The target was the HAMP domain-containing protein from Simiduia.

Target sequence: MTHICISDAIEILEELVACLDDAYWEAGTIEDKDRFYNLIYAINRELSELSKLSVQDHNLAYERISLEFTQAKDRLNALKNSVDTQVLRSRTAQHLADCLVSMQQMLG

Starting binder sequence: SAQLNRFLRMTLTLLSQRFERNSKKTGEPAVRAARVILSRARDVLSKAEEYGAEEDIKERARAMIEAAEEYLRRFA

Structure prediction before any mutation:
Amino acid sequence: MTHICISDAIEILEELVACLDDAYWEAGTIEDKDRFYNLIYAINRELSELSKLSVQDHNLAYERISLEFTQAKDRLNALKNSVDTQVLRSRTAQHLADCLVSMQQMLG
Amino acid sequence: SAQLNRFLRMTLTLLSQRFERNSKKTGEPAVRAARVILSRARDVLSKAEEYGAEEDIKERARAMIEAAEEYLRRFA
């Protein structure tokens, strides 16, 4: 069982947002761009909640805070299984897949 | 468009939050993070210019670039 601290969670989520940002620009349809935007929005809600905690609290074990990220978890896991079907550059697809694995491991 | 402006504004908010946390630190990891923030802010400005985003988005991107460059001049 992997338990990570809030500081580690922030790093994983920031990297995941960077991957999704690249996917947003590379997406070929407005529908796919909206899907990536909504995932980034949900992750950003979680990052915003984590940024409200004091620096001393960043060593505490990470647990999800926001409803938006909790509701997005299944969509992010589904994306992990379908990265190949997105119209993305190979490097972006590989980086996104790796980031989604890290997020999944973080959430246990 | 409204969707483009929303996306770029969201990106700038995330970069600003990341920079605020990072600016309290020094050392190699903080320098690396500042370089990433600078690169992402430059990309935001480039996209904003290419797609005709609102002027306040461009100004925010320029301010982020300047802040990240100043951090790097001091600590890199």
């Amino acid at each position: 069982m992997t338990h990570i601290c809030i500081s580690d969670a922030i790093e994983i989520l920031e990297e995941l947002v960077a991957c999704l940002d690249d996917a947003y620009w590379e997406a070929g349809t407005i529908e796919d761009k909206d899907r990536f935007y909504n995932l980034i929005y949900a992750i950003n809600r979680e990052l915003s909640e984590l940024s409200k905690l004091s620096v001393q609290d960043h060593n505490l074990a990470y647990e999800r805070i926001s409803l938006e990220f909790t509701q997005a978890k299944d969509r992010l896991n589904a994306l992990k299984n379908s990265v190949d079907t997105q119209v993305l550059r190979s490097r972006t697809a590989q980086h996104l897949a790796d980031c989604l694995v890290s997020m999944q491991q973080m959430l246990g | 468009s409204a969707q483009l402006n929303r996306f770029l504004r969201m990106t700038l908010t995330l970069l600003s939050q990341r920079f605020e946390r990072n600016s309290k630190k020094t050392g190699e990891p903080a320098v690396r993070a500042a370089r990433v923030i600078l690169s992402r802010a430059r990309d935001v400005l480039s996209k904003a210019e290419e797609y005709g985003a609102e002027e306040d988005i461009k100004e925010r991107a320029r301010a982020m670039i300047e802040a990240a460059e100043e951090y790097l001049r001091r600590f890199a």

All structures and binding outcomes here were predicted by computation, and none was measured.

## Mutant 1: position 7

The first mutant had arginine in place of Phe7, a residue in the binder's first helix that lay against the target's Asp21, Tyr24, Trp25, Tyr37 and Ile40. Computed binding went down sharply, and the starting design remained the running best. The mutant could not be placed reliably on the target, probably because burying a charge in this largely hydrophobic patch was costly.

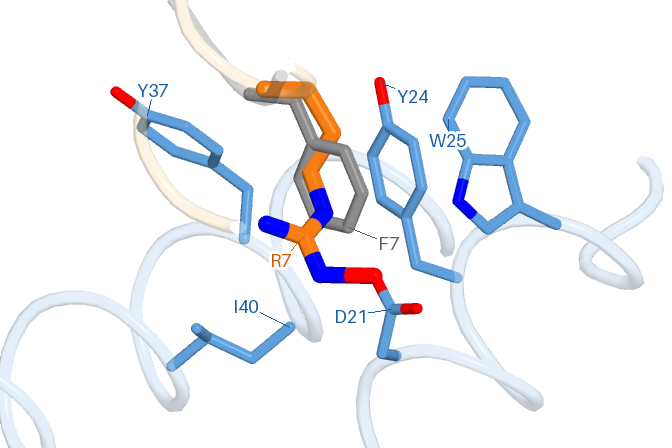
Arginine (orange) in place of Phe7 (gray), with target Asp21, Tyr24, Trp25, Tyr37 and Ile40 in blue. In every panel, a dashed line is a polar contact in that particular model; the description keeps to bonds found in a majority of the models.

## Mutant 2: position 6

Phenylalanine was put in place of the binder's Arg6, which rested on target Tyr37. This mutant was predicted to bind worse and was dropped. The new ring only grazed Tyr37, suggesting that the long, flexible arginine reached the tyrosine more easily.

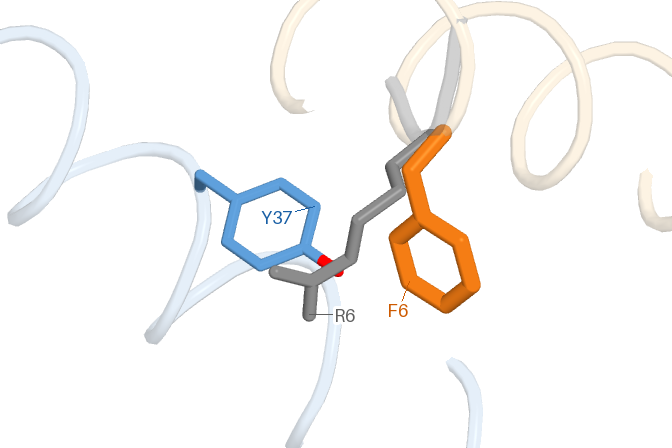
Phenylalanine in place of Arg6, with target Tyr37.

## Mutant 3: position 47

In the binder's second helix, arginine stood in place of Lys47, which had leaned on target Trp25. Computed binding went up, making this the running best. Arginine touched the same tryptophan, and its flat guanidinium group may have suited the indole ring better than lysine's small amino group.

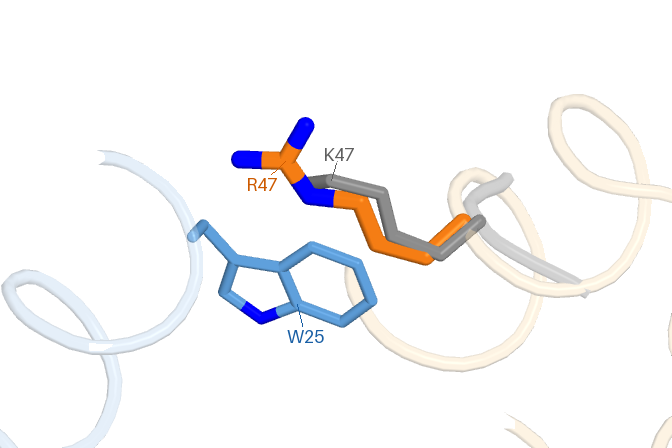
Arginine in place of Lys47, with target Trp25.

## Mutant 4: position 6

Phenylalanine in place of Arg6, the neighbor of target Tyr37, was tried again on the binder that now carried Arg47. It was predicted to bind far worse and was not kept. This time the ring did lie against Tyr37, so lost packing could not explain the drop. The missing positive charge may have mattered more.

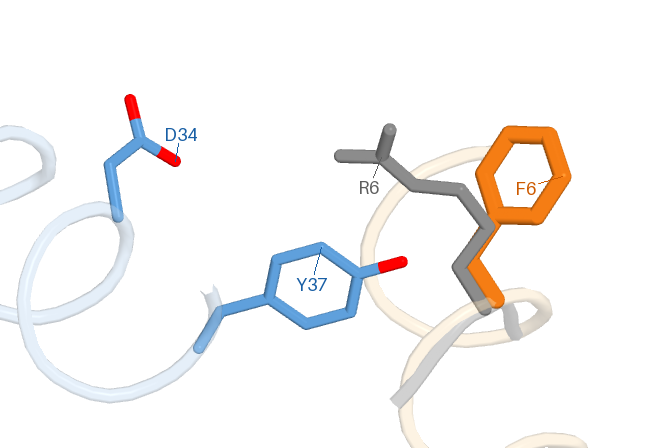
Phenylalanine in place of Arg6, with target Asp34 and Tyr37.

## Mutant 5: position 7

Proline in place of Phe7 removed the binder's ring from among target Asp21, Tyr24, Trp25, Tyr37 and Ile40. Computed binding was about level, and the running best kept phenylalanine.

The binder shifted, with proline touching target Tyr24 and Trp25. Binder Met10 left target Ile40 and Tyr41 for Tyr24, binder Arg6 lost target Tyr37, and binder Thr11 gained packing and a hydrogen bond with target Asp21. These gains may have offset the losses, although proline usually strains a helix.

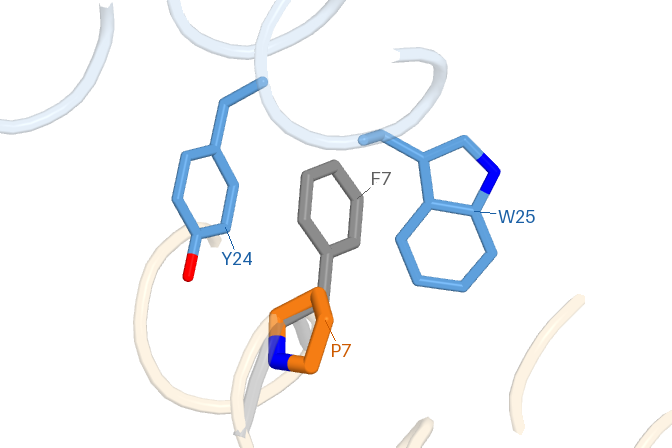
Proline in place of Phe7, with target Tyr24 and Trp25 and the old binder overlaid on the new pose.

## Mutant 6: position 4

This mutant carried isoleucine in place of Leu4, a first-helix binder residue in contact with target Trp25. It was predicted to bind better, so Ile4 joined Arg47 in the running best. The partner was still Trp25, which left the gain without a clear cause. Isoleucine branches closer to the backbone and perhaps fitted the ring more snugly.

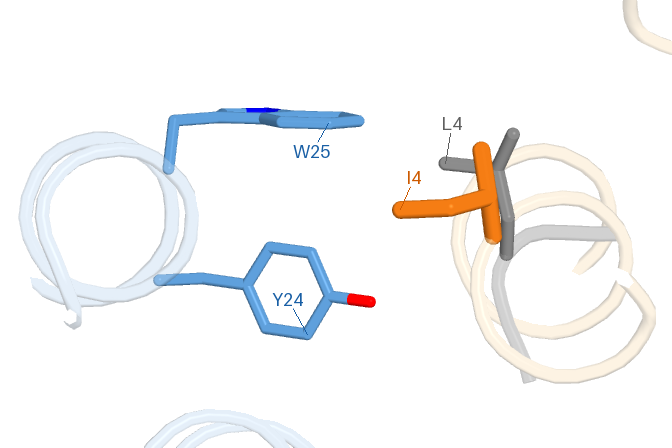
Isoleucine in place of Leu4, with target Tyr24 and Trp25.

## Mutant 7: position 40

Arg40, in the binder's second helix, formed a salt bridge with target Asp21. With phenylalanine in place of Arg40, computed binding went down steeply, and the replacement was discarded. No dependable bound arrangement emerged, probably because a neutral ring offered the aspartate no charge to pair with.

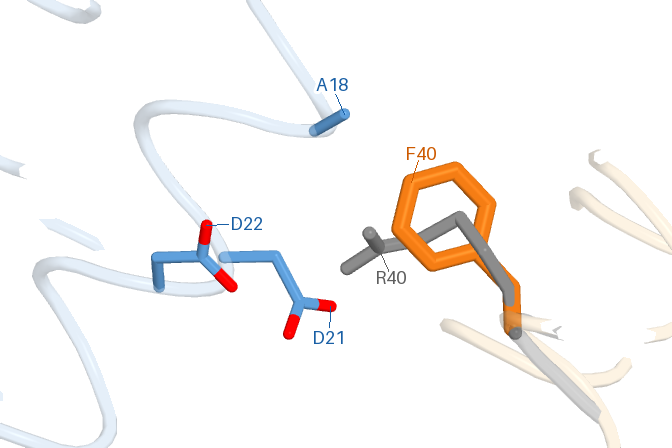
Phenylalanine in place of Arg40, overlaid on the earlier design's pose, with target Ala18, Asp21 and Asp22.

## Mutant 8: position 51

Valine was tried in place of Tyr51, whose ring reached from the binder's second helix to target Trp25. The mutant was predicted to bind worse, so tyrosine stayed. Valine made no lasting contact with the target and was probably too short to span the gap.

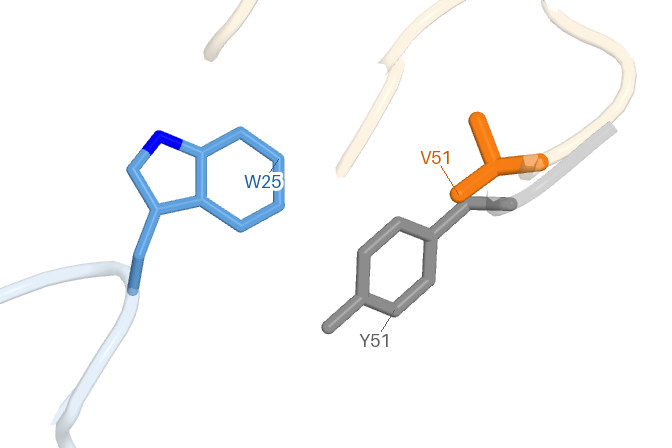
Valine in place of Tyr51, with target Trp25.

## Mutant 9: position 40

Aspartate in place of Arg40 reversed the charge on the binder's side of the salt bridge to target Asp21. Computed binding went far down, leaving the running best unchanged. The binder's position on the target became uncertain. A likely reason was that attraction to Asp21 had turned into repulsion, though the phenylalanine mutant suggested that losing arginine was already very costly.

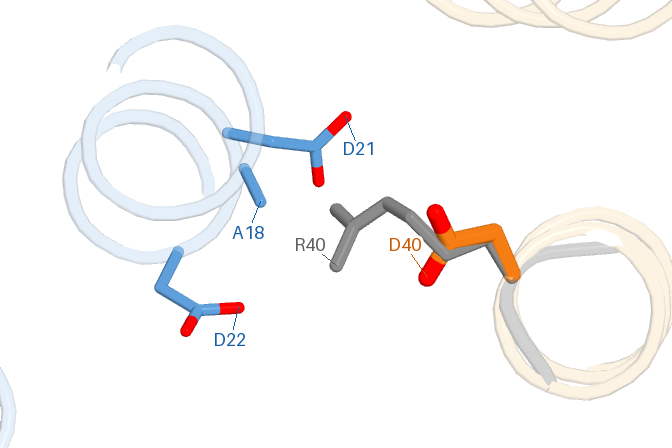
Aspartate in place of Arg40, overlaid on the earlier design's pose, with target Ala18, Asp21 and Asp22.

## Mutant 10: position 6

Phenylalanine in place of Arg6 was next tested on the binder carrying both Ile4 and Arg47, where Arg6 touched target Tyr37 and formed a salt bridge with target Asp34. Predicted to bind far worse, this mutant was set aside. The ring kept the Tyr37 contact, and binder Gln3 gained a hydrogen bond to target Tyr24, but these apparently did not make up for the lost charge pair.

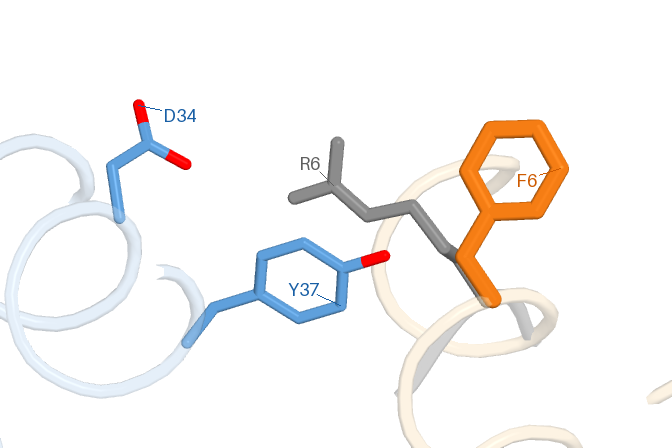
Phenylalanine in place of Arg6, with target Asp34 and Tyr37.

## Mutant 11: position 47

Isoleucine in place of Arg47 put a branched hydrocarbon where the binder's arginine had met target Trp25. Computed binding went down, and arginine was retained. The binder adopted a different pose, in which isoleucine had no consistent partner. Hydrophobicity alone seemed insufficient at a position that probably needed length, positive charge or both.

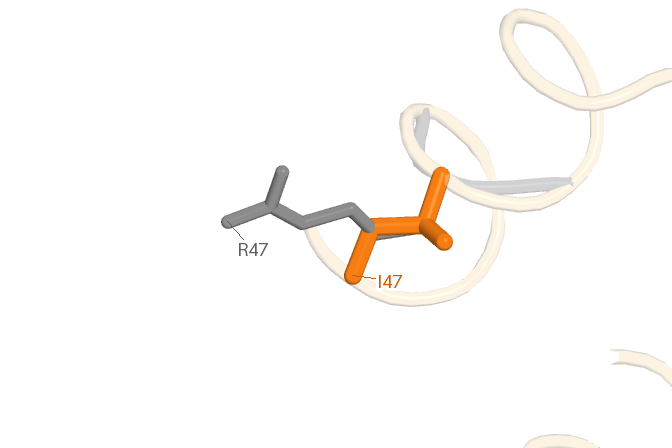
Isoleucine in place of Arg47, with the old binder overlaid on the new pose and no target residue near enough to draw.

## Mutant 12: position 17

Arginine was introduced in place of Gln17, a first-helix binder residue with no consistent target contact. The mutant was predicted to bind better and became the running best. Arg17 formed a hydrogen bond with target Asn44 and lay along target Leu47, Ser48 and Ser51. Elsewhere, binder Thr11 gained a hydrogen bond to target Asp21. The longer side chain probably helped by extending the interface onto surface that glutamine had not engaged.

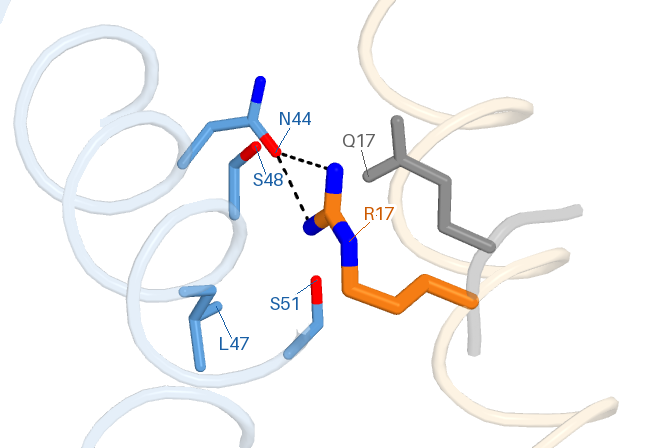
Arginine in place of Gln17, with target Asn44, Leu47, Ser48 and Ser51.

## Mutant 13: position 6

Tryptophan in place of Arg6 brought a larger ring to the binder position that paired with target Asp34 and touched target Tyr37. Computed binding went down, so the replacement was not carried forward. Tryptophan only brushed Tyr37 and could form no salt bridge. As with phenylalanine, an aromatic surface seemed a poor substitute for arginine's charge and flexibility.

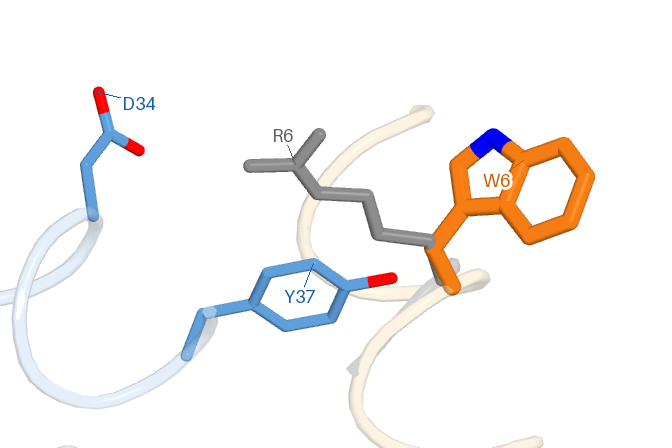
Tryptophan in place of Arg6, with target Asp34 and Tyr37.

## Mutant 14: position 3

Near the start of the binder's first helix, Gln3 formed a hydrogen bond with target Asp34. Glutamate in place of Gln3 left computed binding about the same, and the running best stood. Glutamate lost that bond and made only glancing contact with target Tyr24, which suggested that the bond contributed little.

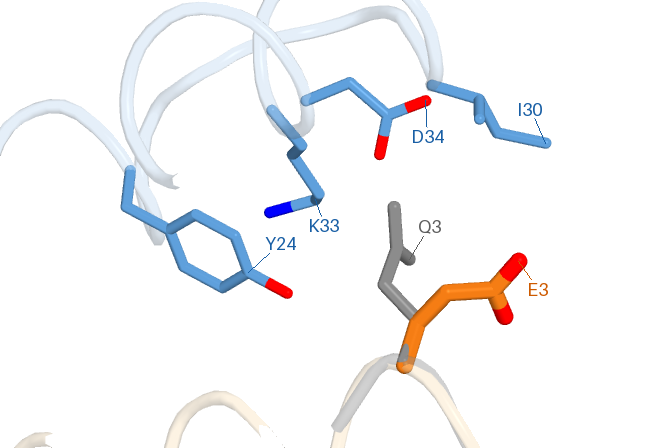
Glutamate in place of Gln3, with target Tyr24, Ile30, Lys33 and Asp34.

## Mutant 15: position 51

Phenylalanine in place of Tyr51 removed the hydroxyl from a binder ring that rested against target Trp25. The mutant was predicted to bind about as well, and the running best kept tyrosine. Phenylalanine preserved the Trp25 contact. Together with the valine mutant, this implied that the ring mattered and the hydroxyl was dispensable.

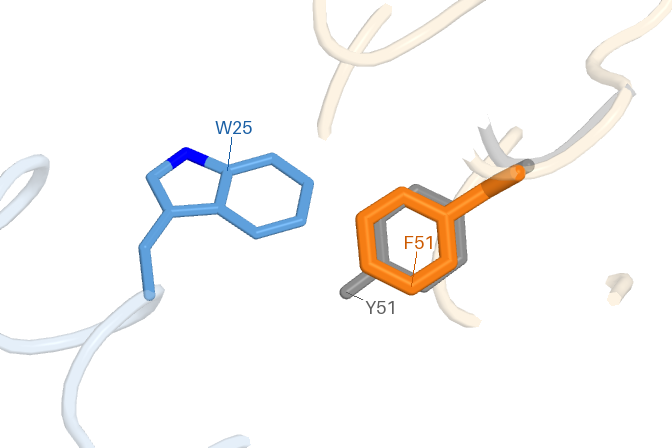
Phenylalanine in place of Tyr51, with target Trp25.

## Mutant 16: position 47

Alanine in place of Arg47 cut another of the binder's partners for target Trp25 back to a methyl group. Computed binding went down by a large margin, and Arg47 stayed.

Alanine had no stable contact, and the binder shifted. Its Gln3, Ile4 and Phe7 lost their contacts with target Asp34, Trp25 and Asp21, respectively, while its Phe7, Met10 and Thr11 picked up target Lys33, Tyr24 and Trp25. Since isoleucine had also altered the pose, the long, positive side chain probably helped to hold the binder in register.

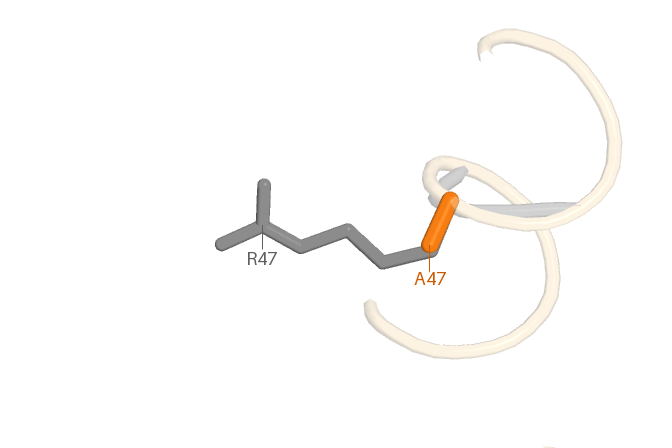
Alanine in place of Arg47, with the old binder overlaid on the new pose and no target residue near enough to draw.

## Mutant 17: position 3

Alanine in place of Gln3 removed the binder amide that hydrogen-bonded to target Asp34. Computed binding hardly moved, and glutamine was kept. Like glutamate, alanine only skimmed target Tyr24, again suggesting that little depended on this side chain.

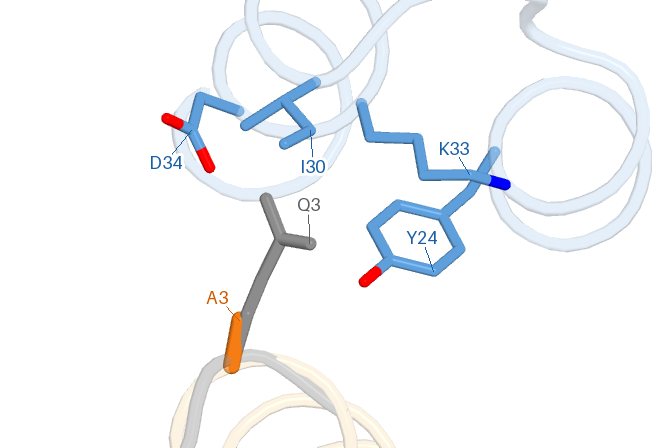
Alanine in place of Gln3, with target Tyr24, Ile30, Lys33 and Asp34.

## What the predictions favored

The best design overall was mutant 12, which carried isoleucine in place of Leu4, arginine in place of Gln17 and arginine in place of Lys47. It was predicted to bind far better than the starting design, and its interface was modelled with confidence.

Final binder sequence: SAQINRFLRMTLTLLSRRFERNSKKTGEPAVRAARVILSRARDVLSRAEEYGAEEDIKERARAMIEAAEEYLRRFA

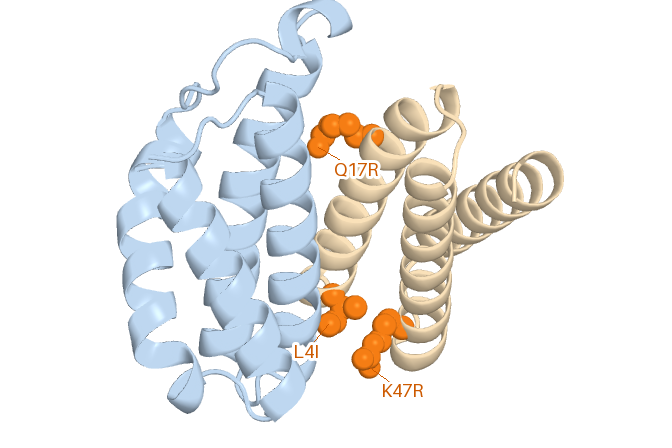
The final complex, with the target in pale blue, the binder in pale orange and the replaced side chains Ile4, Arg17 and Arg47 as orange spheres.

The predictions favored a binder that surrounded target Trp25 from both helices, using Ile4, Phe7, Leu8, Arg47 and Tyr51. Isoleucine was preferred to leucine at position 4, arginine to lysine at position 47, and either tyrosine or phenylalanine served at position 51. Binder Phe7 covered a broad, mostly hydrophobic patch, although proline was tolerated with a shift in pose.

Around this core, the predictions favored arginine at three binder positions: 6, to pair with target Asp34 and lie on Tyr37; 40, to pair with target Asp21; and 17, to reach the target surface from Asn44 to Ser51. Binder Met10 and Leu14 added packing, and binder Arg18 and Arg21 paired with target Glu14, but these, like the binder's Leu8 and Thr11, were never varied. Position 3 accepted both replacements tried.

The binder changes to avoid, by these predictions, were arginine at position 7, aromatic rings at position 6, an aromatic or acidic residue at position 40, and short aliphatic side chains at positions 47 and 51 that lost touch with target Trp25.